Student: How does an antibody grip a surface where acidic loops lie beside exposed aromatic and aliphatic side chains? The target is translation initiation factor 1A from the TACK group of archaea.

Target sequence: MAKKRRKGGGEEAKKEVPLPSQEEGTILCVVVRVLGADHLLIRCQDGVERKARIPGSLRRRMWMREGDIVLAAPWDFRPERADVIYRYSKDEVRRLAEKGIVPRELIELSEEFM

Starting antibody Fv: VH: QVQLVQSGAEVKKPGSSVKVSCKASGGTFSLFLISWVRQAPGQGLEWMGWIRIMVGITNYAQKFQGRVIITADESSNTAYMELNSLKSEDTAVYYCAKPTAGYSDTNPGLPVRIPAIWGQGTMVTVSS VL: DIVLTQTPLSLPVSLGDQASISCRSSQSLPDEIQKLGLHWYLQKPGQSPKLLIYKVSNRASGVPDRFSGSGSGTDFTLKISRVEAEDLGVYFCSQRVDESDITFGAGTKLELK

Backbone model:
């Protein structure tokens, strides 16, 4: 019975969300504008605004809206460009903010699009 | 520290396929970019392709387009390179490699996608 | 495709010599872009390649200051001010100038005599 937490088992396995990582070259950003089906304008925690590509596999799984907080990987060859890796849910942003991972400035920018 | 450990040596016949594994430990595998590079005996390095794990984006060198498939399994922290329609000239050591941001230029803190952490290599011998 | 041409292919030296290895890129791009993708590796016998210099002139962690890189346009150079026995092996340059491909030079073998 206690071993069988079936309804919660998958949820515990999915609690871990990707974090921004300097080692992997990933950063947090806010979607400022949707530029079409597969591109966004994002403002990142380093203060840089980038044109970001939404990979087709990710686009089929997630809708992107202005104000969303995303994890992005800037292109090392063209740093004004990036790939979107992950879109955070409201609950995920809240949890990361409680841990001090999401800069307050980014949360404030996100809220301007509400 | 991130480490990459590859599967053991393989001997294959022409026309067959090989699938080399690359198991990562340390770091956050879903964030990785994994490159595959091969080296024929006594020869230089030849890039084959890369995968960005979380989103499954792949990019293949033109020479291998249509013969190589790079995949990953996040549940086992393992990337795979499969090479089809093997020929004797495919005899080589196959490496997986991962960049680290510790080699990033400080202008303006830009991540650099340079293979810096290498697996030990997997010898694949294709003999008739 | 980008072609990287390394010269010489073989560089015999005595310990303590200065060594210089050249890498020429077949594509001419703005210096800032081309430099981002130009790197140097050392591969010792039986070992995986090890990153030596990245972005033309930056030494990787743990690389002695006797190694230096320079270059601009299509021409890049790796210099070793005083060759030591541990420096022997094959040196590769590599380059990426777009998001698609990574290219390696054919290698320069640094060897005694």
């Amino acid at each position: 019975m206690a071993k069988k937490r079936r309804k919660g088992g998958g949820e515990e396995a999915k609690k871990e969300v990707p974090l921004p990582s300097q080692e992997e070259g990933t950063i947090l950003c806010v979607v400022v504008r949707v530029l079409g089906a597969d591109h966004l304008l994002i403002r990142c925690q380093d203060g840089v605004e980038r044109k970001a590509r939404i990979p087709g596999s990710l686009r089929r799984r997630m809708w992107m809206r202005e104000g969303d907080i995303v994890l992005a990987a800037p292109w090392d060859f063209r740093p004004e460009r990036a790939d979107v890796i992950y879109r955070y849910s409201k609950d995920e942003v809240r949890r990361l903010a409680e841990k001090g991972i999401v800069p307050r400035e980014l949360i404030e920018l996100s809220e301007e699009f509400m | 520290q991130v480490q990459l450990v590859q599967s053991g040596a393989e001997v294959k016949k022409p026309g067959s396929s090989v699938k080399v594994s690359c198991k990562a430990s340390g770091g956050t595998f879903s964030l990785f970019l994994i490159s595959w590079v091969r080296q024929a005996p006594g020869q230089g390095l030849e890039w084959m392709g890369w995968i960005r794990i979380m989103v499954g984006i792949t990019n293949y060198a033109q020479k291998f387009q249509g013969r190589v498939i790079i995949t990953a399994d996040e549940s086992s922290n393992t990337a795979y390179m499969e090479l089809n329609s093997l020929k004797s000239e495919d005899t080589a050591v196959y490496y997986c490699a991962k960049p680290t941001a510790g080699y990033s230029d400080t202008n303006p803190g830009l991540p650099v996608r340079i293979p810096a952490i290498w697996g030990q290599g997997t010898m694949v011998t294709v003999s008739s | 495709d980008i072609v990287l041409t390394q010269t010489p292919l073989s560089l015999p030296v005595s310990l303590g010599d200065q060594a210089s290895i050249s890498c020429r890129s077949s594509q001419s791009l703005p210096d800032e872009i081309q430099k981002l993708g130009l790197h140097w590796y050392l591969q010792k016998p039986g070992q995986s390649p090890k990153l030596l210099i990245y972005k033309v002139s930056n030494r990787a962690s743990g690389v002695p200051d006797r190694f230096s890189g320079s270059g601009s346009g299509t021409d890049f150079t790796l210099k070793i001010s005083r060759v030591e026995a541990e420096d022997l092996g094959v040196y590769f340059c590599s380059q990426r100038v777009d998001e698609s491909d990574i290219t390696f030079g054919a290698g320069t073998k640094l060897e005694l005599k």

Tutor: It has to satisfy charges and backbone groups that lose their water, while covering the nonpolar patches. All structures and binding effects here come from a model's assessment of the interface, with nothing measured. H: and L: mark the antibody's heavy and light chains, each numbered sequentially; target residues have no prefix.

Student: Take H:R52I with H:R113I. H:R52, in CDR-H2, rests against strand residues A73 and I85. H:R113, in CDR-H3, lies against D76 and hydrogen-bonds to it through its own backbone.

Tutor: Predicted affinity decreases sharply, and the model finds no reliable binding arrangement. Branched isoleucine probably cannot supply arginine's reach or charge, though either replacement could be responsible.

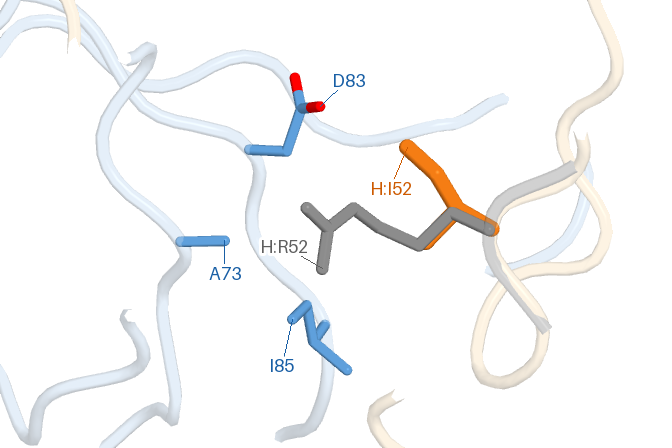
H:R52I overlaid on the earlier pose near A73, D83 and I85, with the old side chain gray, the new one orange and target residues blue. Dashes in these pictures mark polar contacts in a single prediction; the text follows the consensus of the predictions, so the two can differ.

Student: What about H:R52K, which keeps the charge, with H:T100V? H:T100, in CDR-H3, only grazes E23.

Tutor: This variant is far less likely to bind, by the model, and its placement is uncertain. Arginine's flat guanidinium or threonine's hydroxyl may matter.

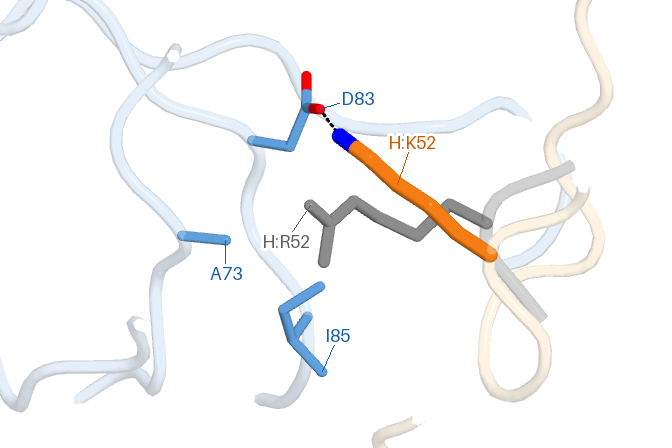
H:R52K beside A73, D83 and I85.

Student: Next are H:P111R and H:V112D in CDR-H3. The proline sits against G25 and P74, and the valine brushes D76.

Tutor: Predicted binding is greatly reduced, with no dependable complex. Losing proline may loosen the loop, and the new aspartate could repel D76.

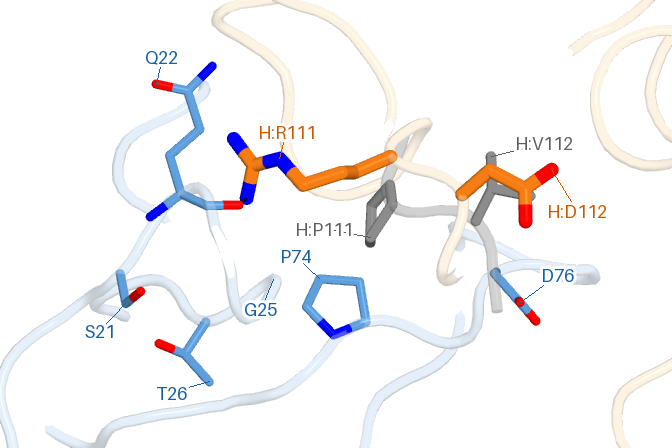
H:P111R and H:V112D near G25, P74 and D76.

Student: And H:R113N with L:L36H? That CDR-L1 leucine lightly touches D76 and F77.

Tutor: Predicted affinity decreases. H:N113 keeps the backbone hydrogen bond and packing with D76, while L:H36 also skims P79. F77 loses contact with L:I33 and gains it with L:E99. Removing a positive charge beside acidic loops is one plausible cost.

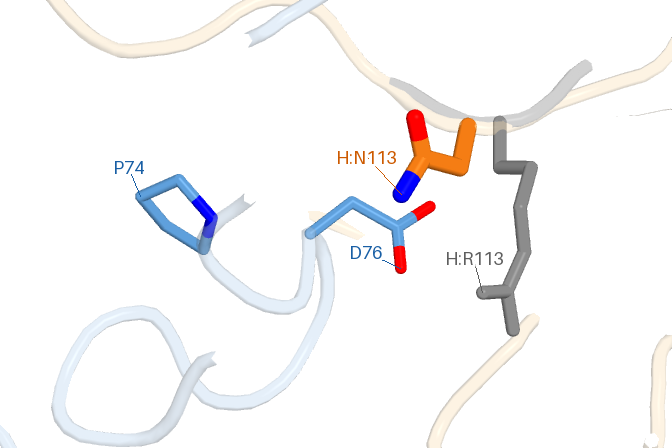
H:R113N beside P74 and D76.

Student: Suppose H:R52L accompanies H:P111G, changing the residues against A73 and I85 and against G25 and P74.

Tutor: The pair is predicted to be very harmful, leaving no trustworthy pose. Glycine removes proline's rigidity and contact surface, and leucine lacks arginine's polar tip; either might explain it.

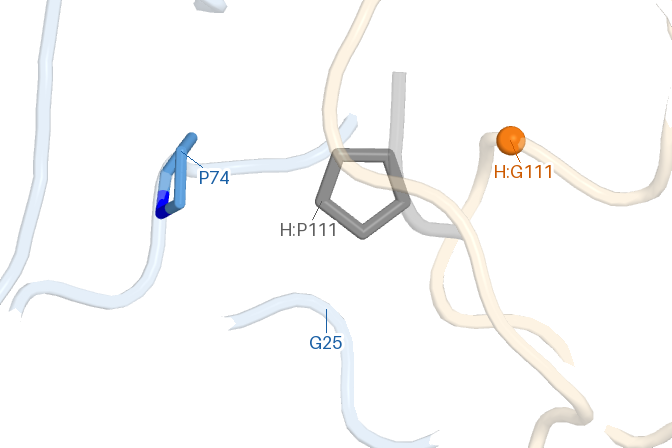
H:P111G beside G25 and P74.

Student: How about H:L110M and L:E99Q? The CDR-H3 leucine contacts D76 and P79, and the CDR-L3 glutamate leans on W75.

Tutor: Predicted affinity increases greatly, making this the best design so far. H:M110 lies against F77 and P79, L:Q99 stays on W75, and H:R113 gains hydrogen bonds to the backbone of E24, G25 and P74. Flexible methionine may let the loop settle, while glutamine removes a negative charge near D76. Their contributions cannot be separated.

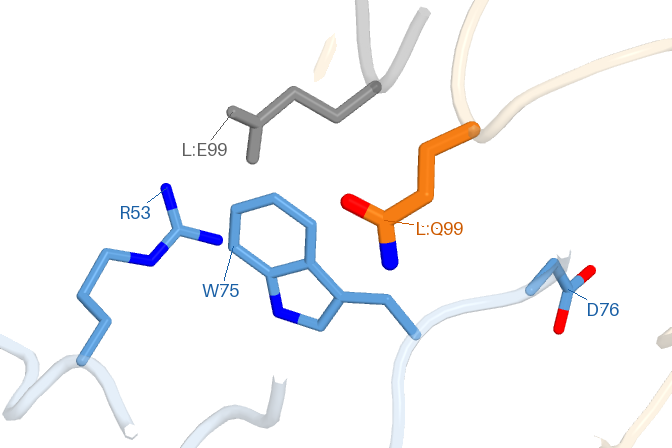
L:E99Q near R53, W75 and D76.

Student: On that background, consider H:F32Y with H:R113I. H:F32, in CDR-H1, contacts E24, and H:R113 now also forms a salt bridge with D76.

Tutor: Predicted binding falls steeply, and no convincing pose emerges. Isoleucine's side chain can make neither the hydrogen bonds nor the salt bridge, a likely cause, although the tyrosine may contribute.

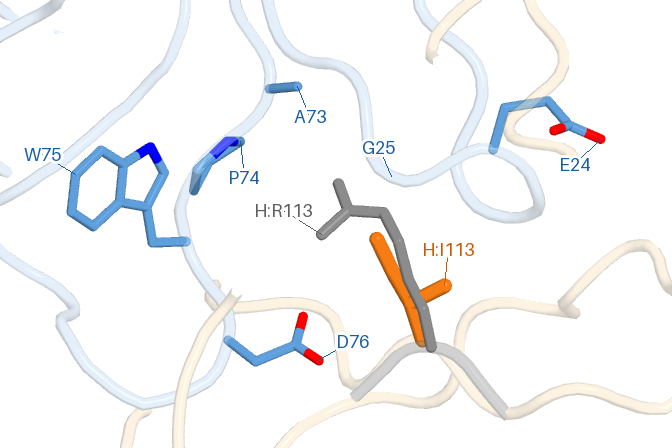
H:R113I among E24, G25, P74 and D76.

Student: Then H:R113K, keeping a cation by D76, with L:G37E? That CDR-L1 glycine just reaches F77.

Tutor: By the model, binding is much less likely, and the arrangement is unresolved. Lysine probably cannot span the backbone oxygens as guanidinium does, and glutamate adds bulk and charge near an aromatic ring.

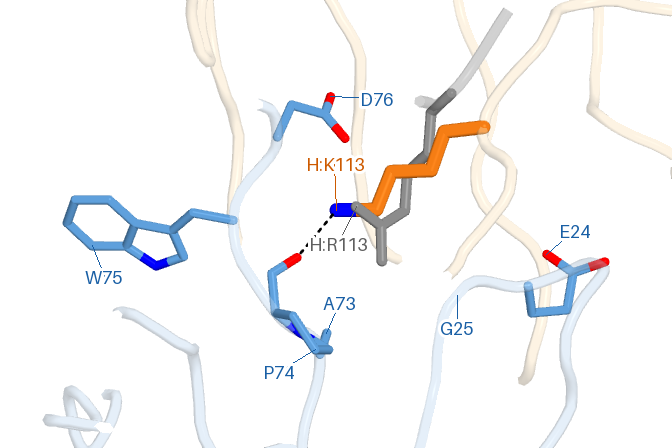
H:R113K among E24, G25, P74 and D76.

Student: What of H:L31F and H:K98G? H:L31, in CDR-H1, skims P18, L19, E24 and L71. H:K98, at the base of CDR-H3, forms salt bridges with E23 and E24.

Tutor: Predicted affinity drops a long way, with no credible complex to inspect. Glycine gives up the charge pairing, and phenylalanine might crowd its neighbours.

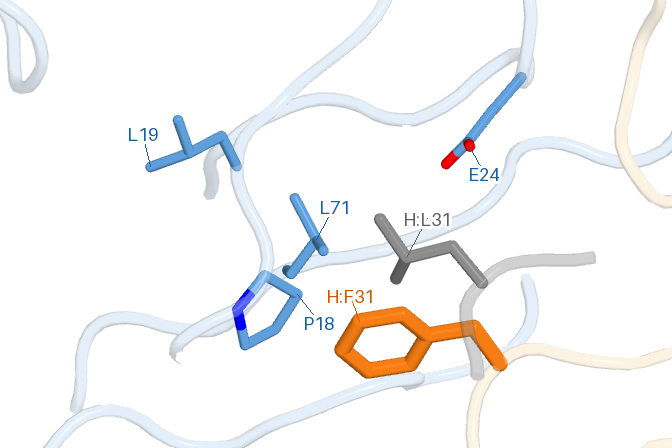
H:L31F near P18, L19, E24 and L71.

Student: Now H:T100Y with L:I33M. The threonine hydrogen-bonds to E23 at this stage, and the CDR-L1 isoleucine has only marginal contact with F77.

Tutor: Predicted binding is essentially unchanged, so neither is kept. H:Y100 trades the hydrogen bond for packing against E23, and L:M33 sits more fully on F77. Gains and losses may cancel.

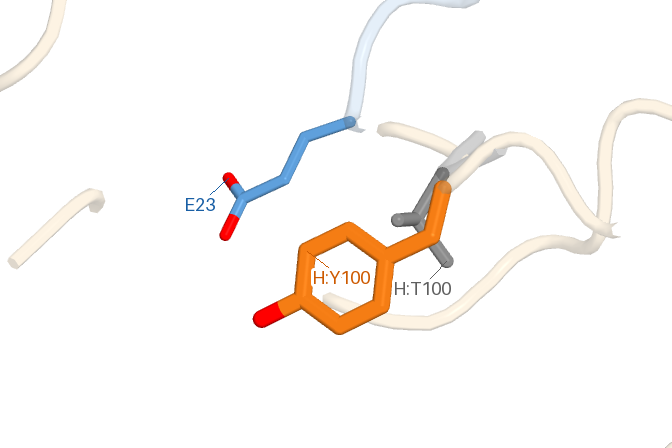
H:T100Y beside E23.

Student: And H:I57L with H:G109S? The CDR-H2 isoleucine touches P55 and D83, and the CDR-H3 glycine's backbone hydrogen-bonds to R50.

Tutor: Predicted binding is improved, and both join the best design so far. H:S109 keeps the R50 bond and adds one to D46, while H:L57 retains D83 but leaves P55. A small hydroxyl reaching an aspartate is a plausible source of the gain, though it is never tried alone.

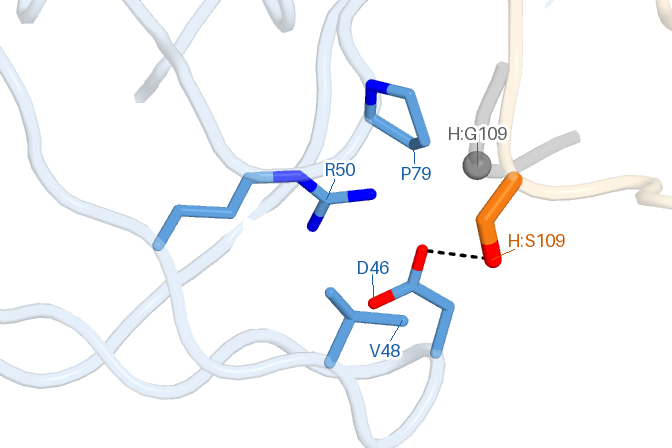
H:G109S near D46, V48, R50 and P79.

Student: From there, what do L:V97I and L:D98F do? In CDR-L3, both brush F77, and the aspartate also grazes D76.

Tutor: Together they are predicted to be harmless but no real help, and are left out. The contacts stay just as faint, suggesting these positions lie at the rim.

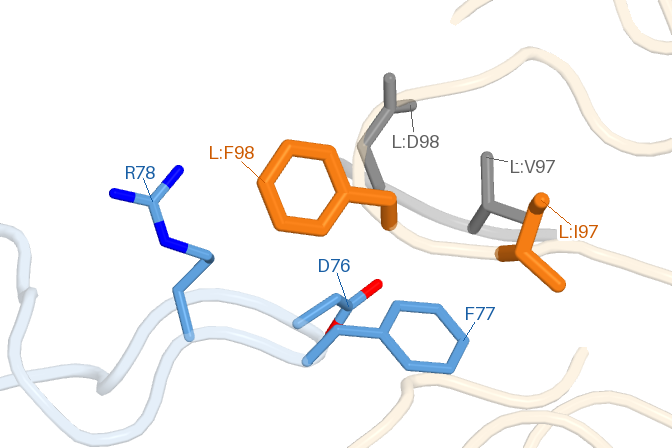
L:V97I and L:D98F near D76, F77 and R78.

Student: Consider H:M54I with H:V112T. H:M54, in CDR-H2, rests on P18 and Y86, and H:V112 now lies against F77.

Tutor: Predicted affinity decreases substantially. H:I54 keeps its partners and adds I85, but H:T112 leaves F77 and merely skims E23. A polar group may suit that aromatic patch poorly, though branching at H:54 could also cost something.

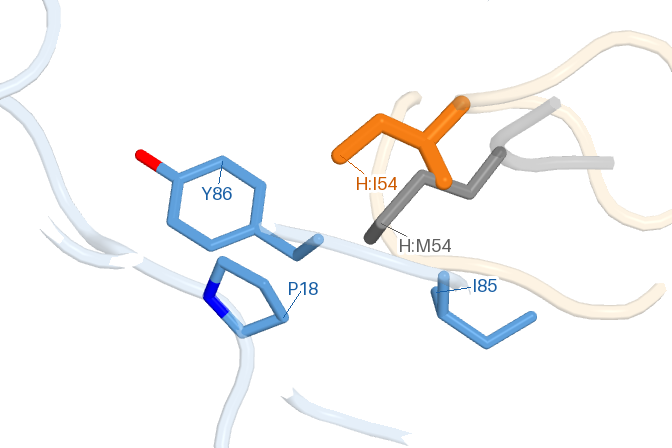
H:M54I beside P18, I85 and Y86.

Student: What about H:P99M and H:P111S in CDR-H3? H:P99 grazes E23 and E24. H:P111 now nestles against P74 and W75, with a backbone-to-backbone hydrogen bond to F77.

Tutor: Predicted binding is reduced. H:S111 loses those interactions and only brushes D76 and F77, and H:M99 just reaches E24. H:S109 loses its D46 bond, and H:L31 shifts from P18 to E24. The prolines probably help hold the loop's shape.

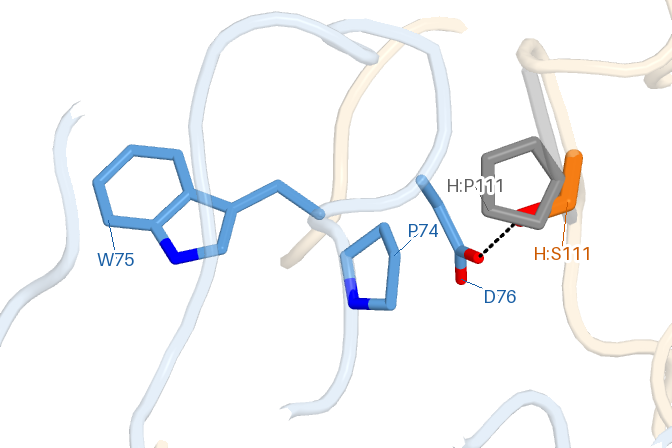
H:P111S near P74, W75 and D76.

Student: Which design comes out best overall?

Tutor: The one carrying H:L110M, L:E99Q, H:I57L and H:G109S. Its predicted binding is far better than the starting design's, and its modelled interface is confident.

Final sequence: VH: QVQLVQSGAEVKKPGSSVKVSCKASGGTFSLFLISWVRQAPGQGLEWMGWIRIMVGLTNYAQKFQGRVIITADESSNTAYMELNSLKSEDTAVYYCAKPTAGYSDTNPSMPVRIPAIWGQGTMVTVSS VL: DIVLTQTPLSLPVSLGDQASISCRSSQSLPDEIQKLGLHWYLQKPGQSPKLLIYKVSNRASGVPDRFSGSGSGTDFTLKISRVEAEDLGVYFCSQRVDQSDITFGAGTKLELK

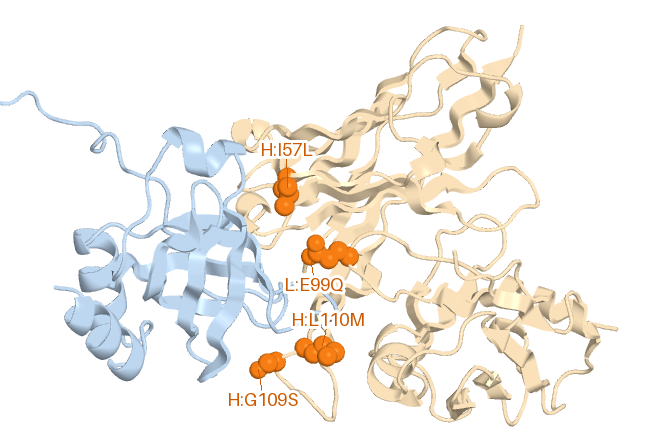
The final complex, with the target pale blue, the binder pale orange and changed side chains as orange spheres.

Student: So what does this target want?

Tutor: The predictions favor cations at the acidic loops: H:R113 pairing with D76 and bonding to the backbone of E24, G25 and P74, H:K98 at E24, and L:R96 at D76. They favor nonpolar H:M110, H:P111 and H:V112 over P74, W75, F77 and P79, with neutral L:Q99 on W75 and a small hydroxyl at H:109 for D46. In CDR-H2, H:R52, H:M54 and H:V55 cover I85, Y86, P18 and P55.

They argue against replacing H:R52 or H:R113, even with lysine, removing H:P111 or H:K98, or placing polar or acidic side chains at H:112. Since every variant pairs replacements, each preference for a single position remains an inference.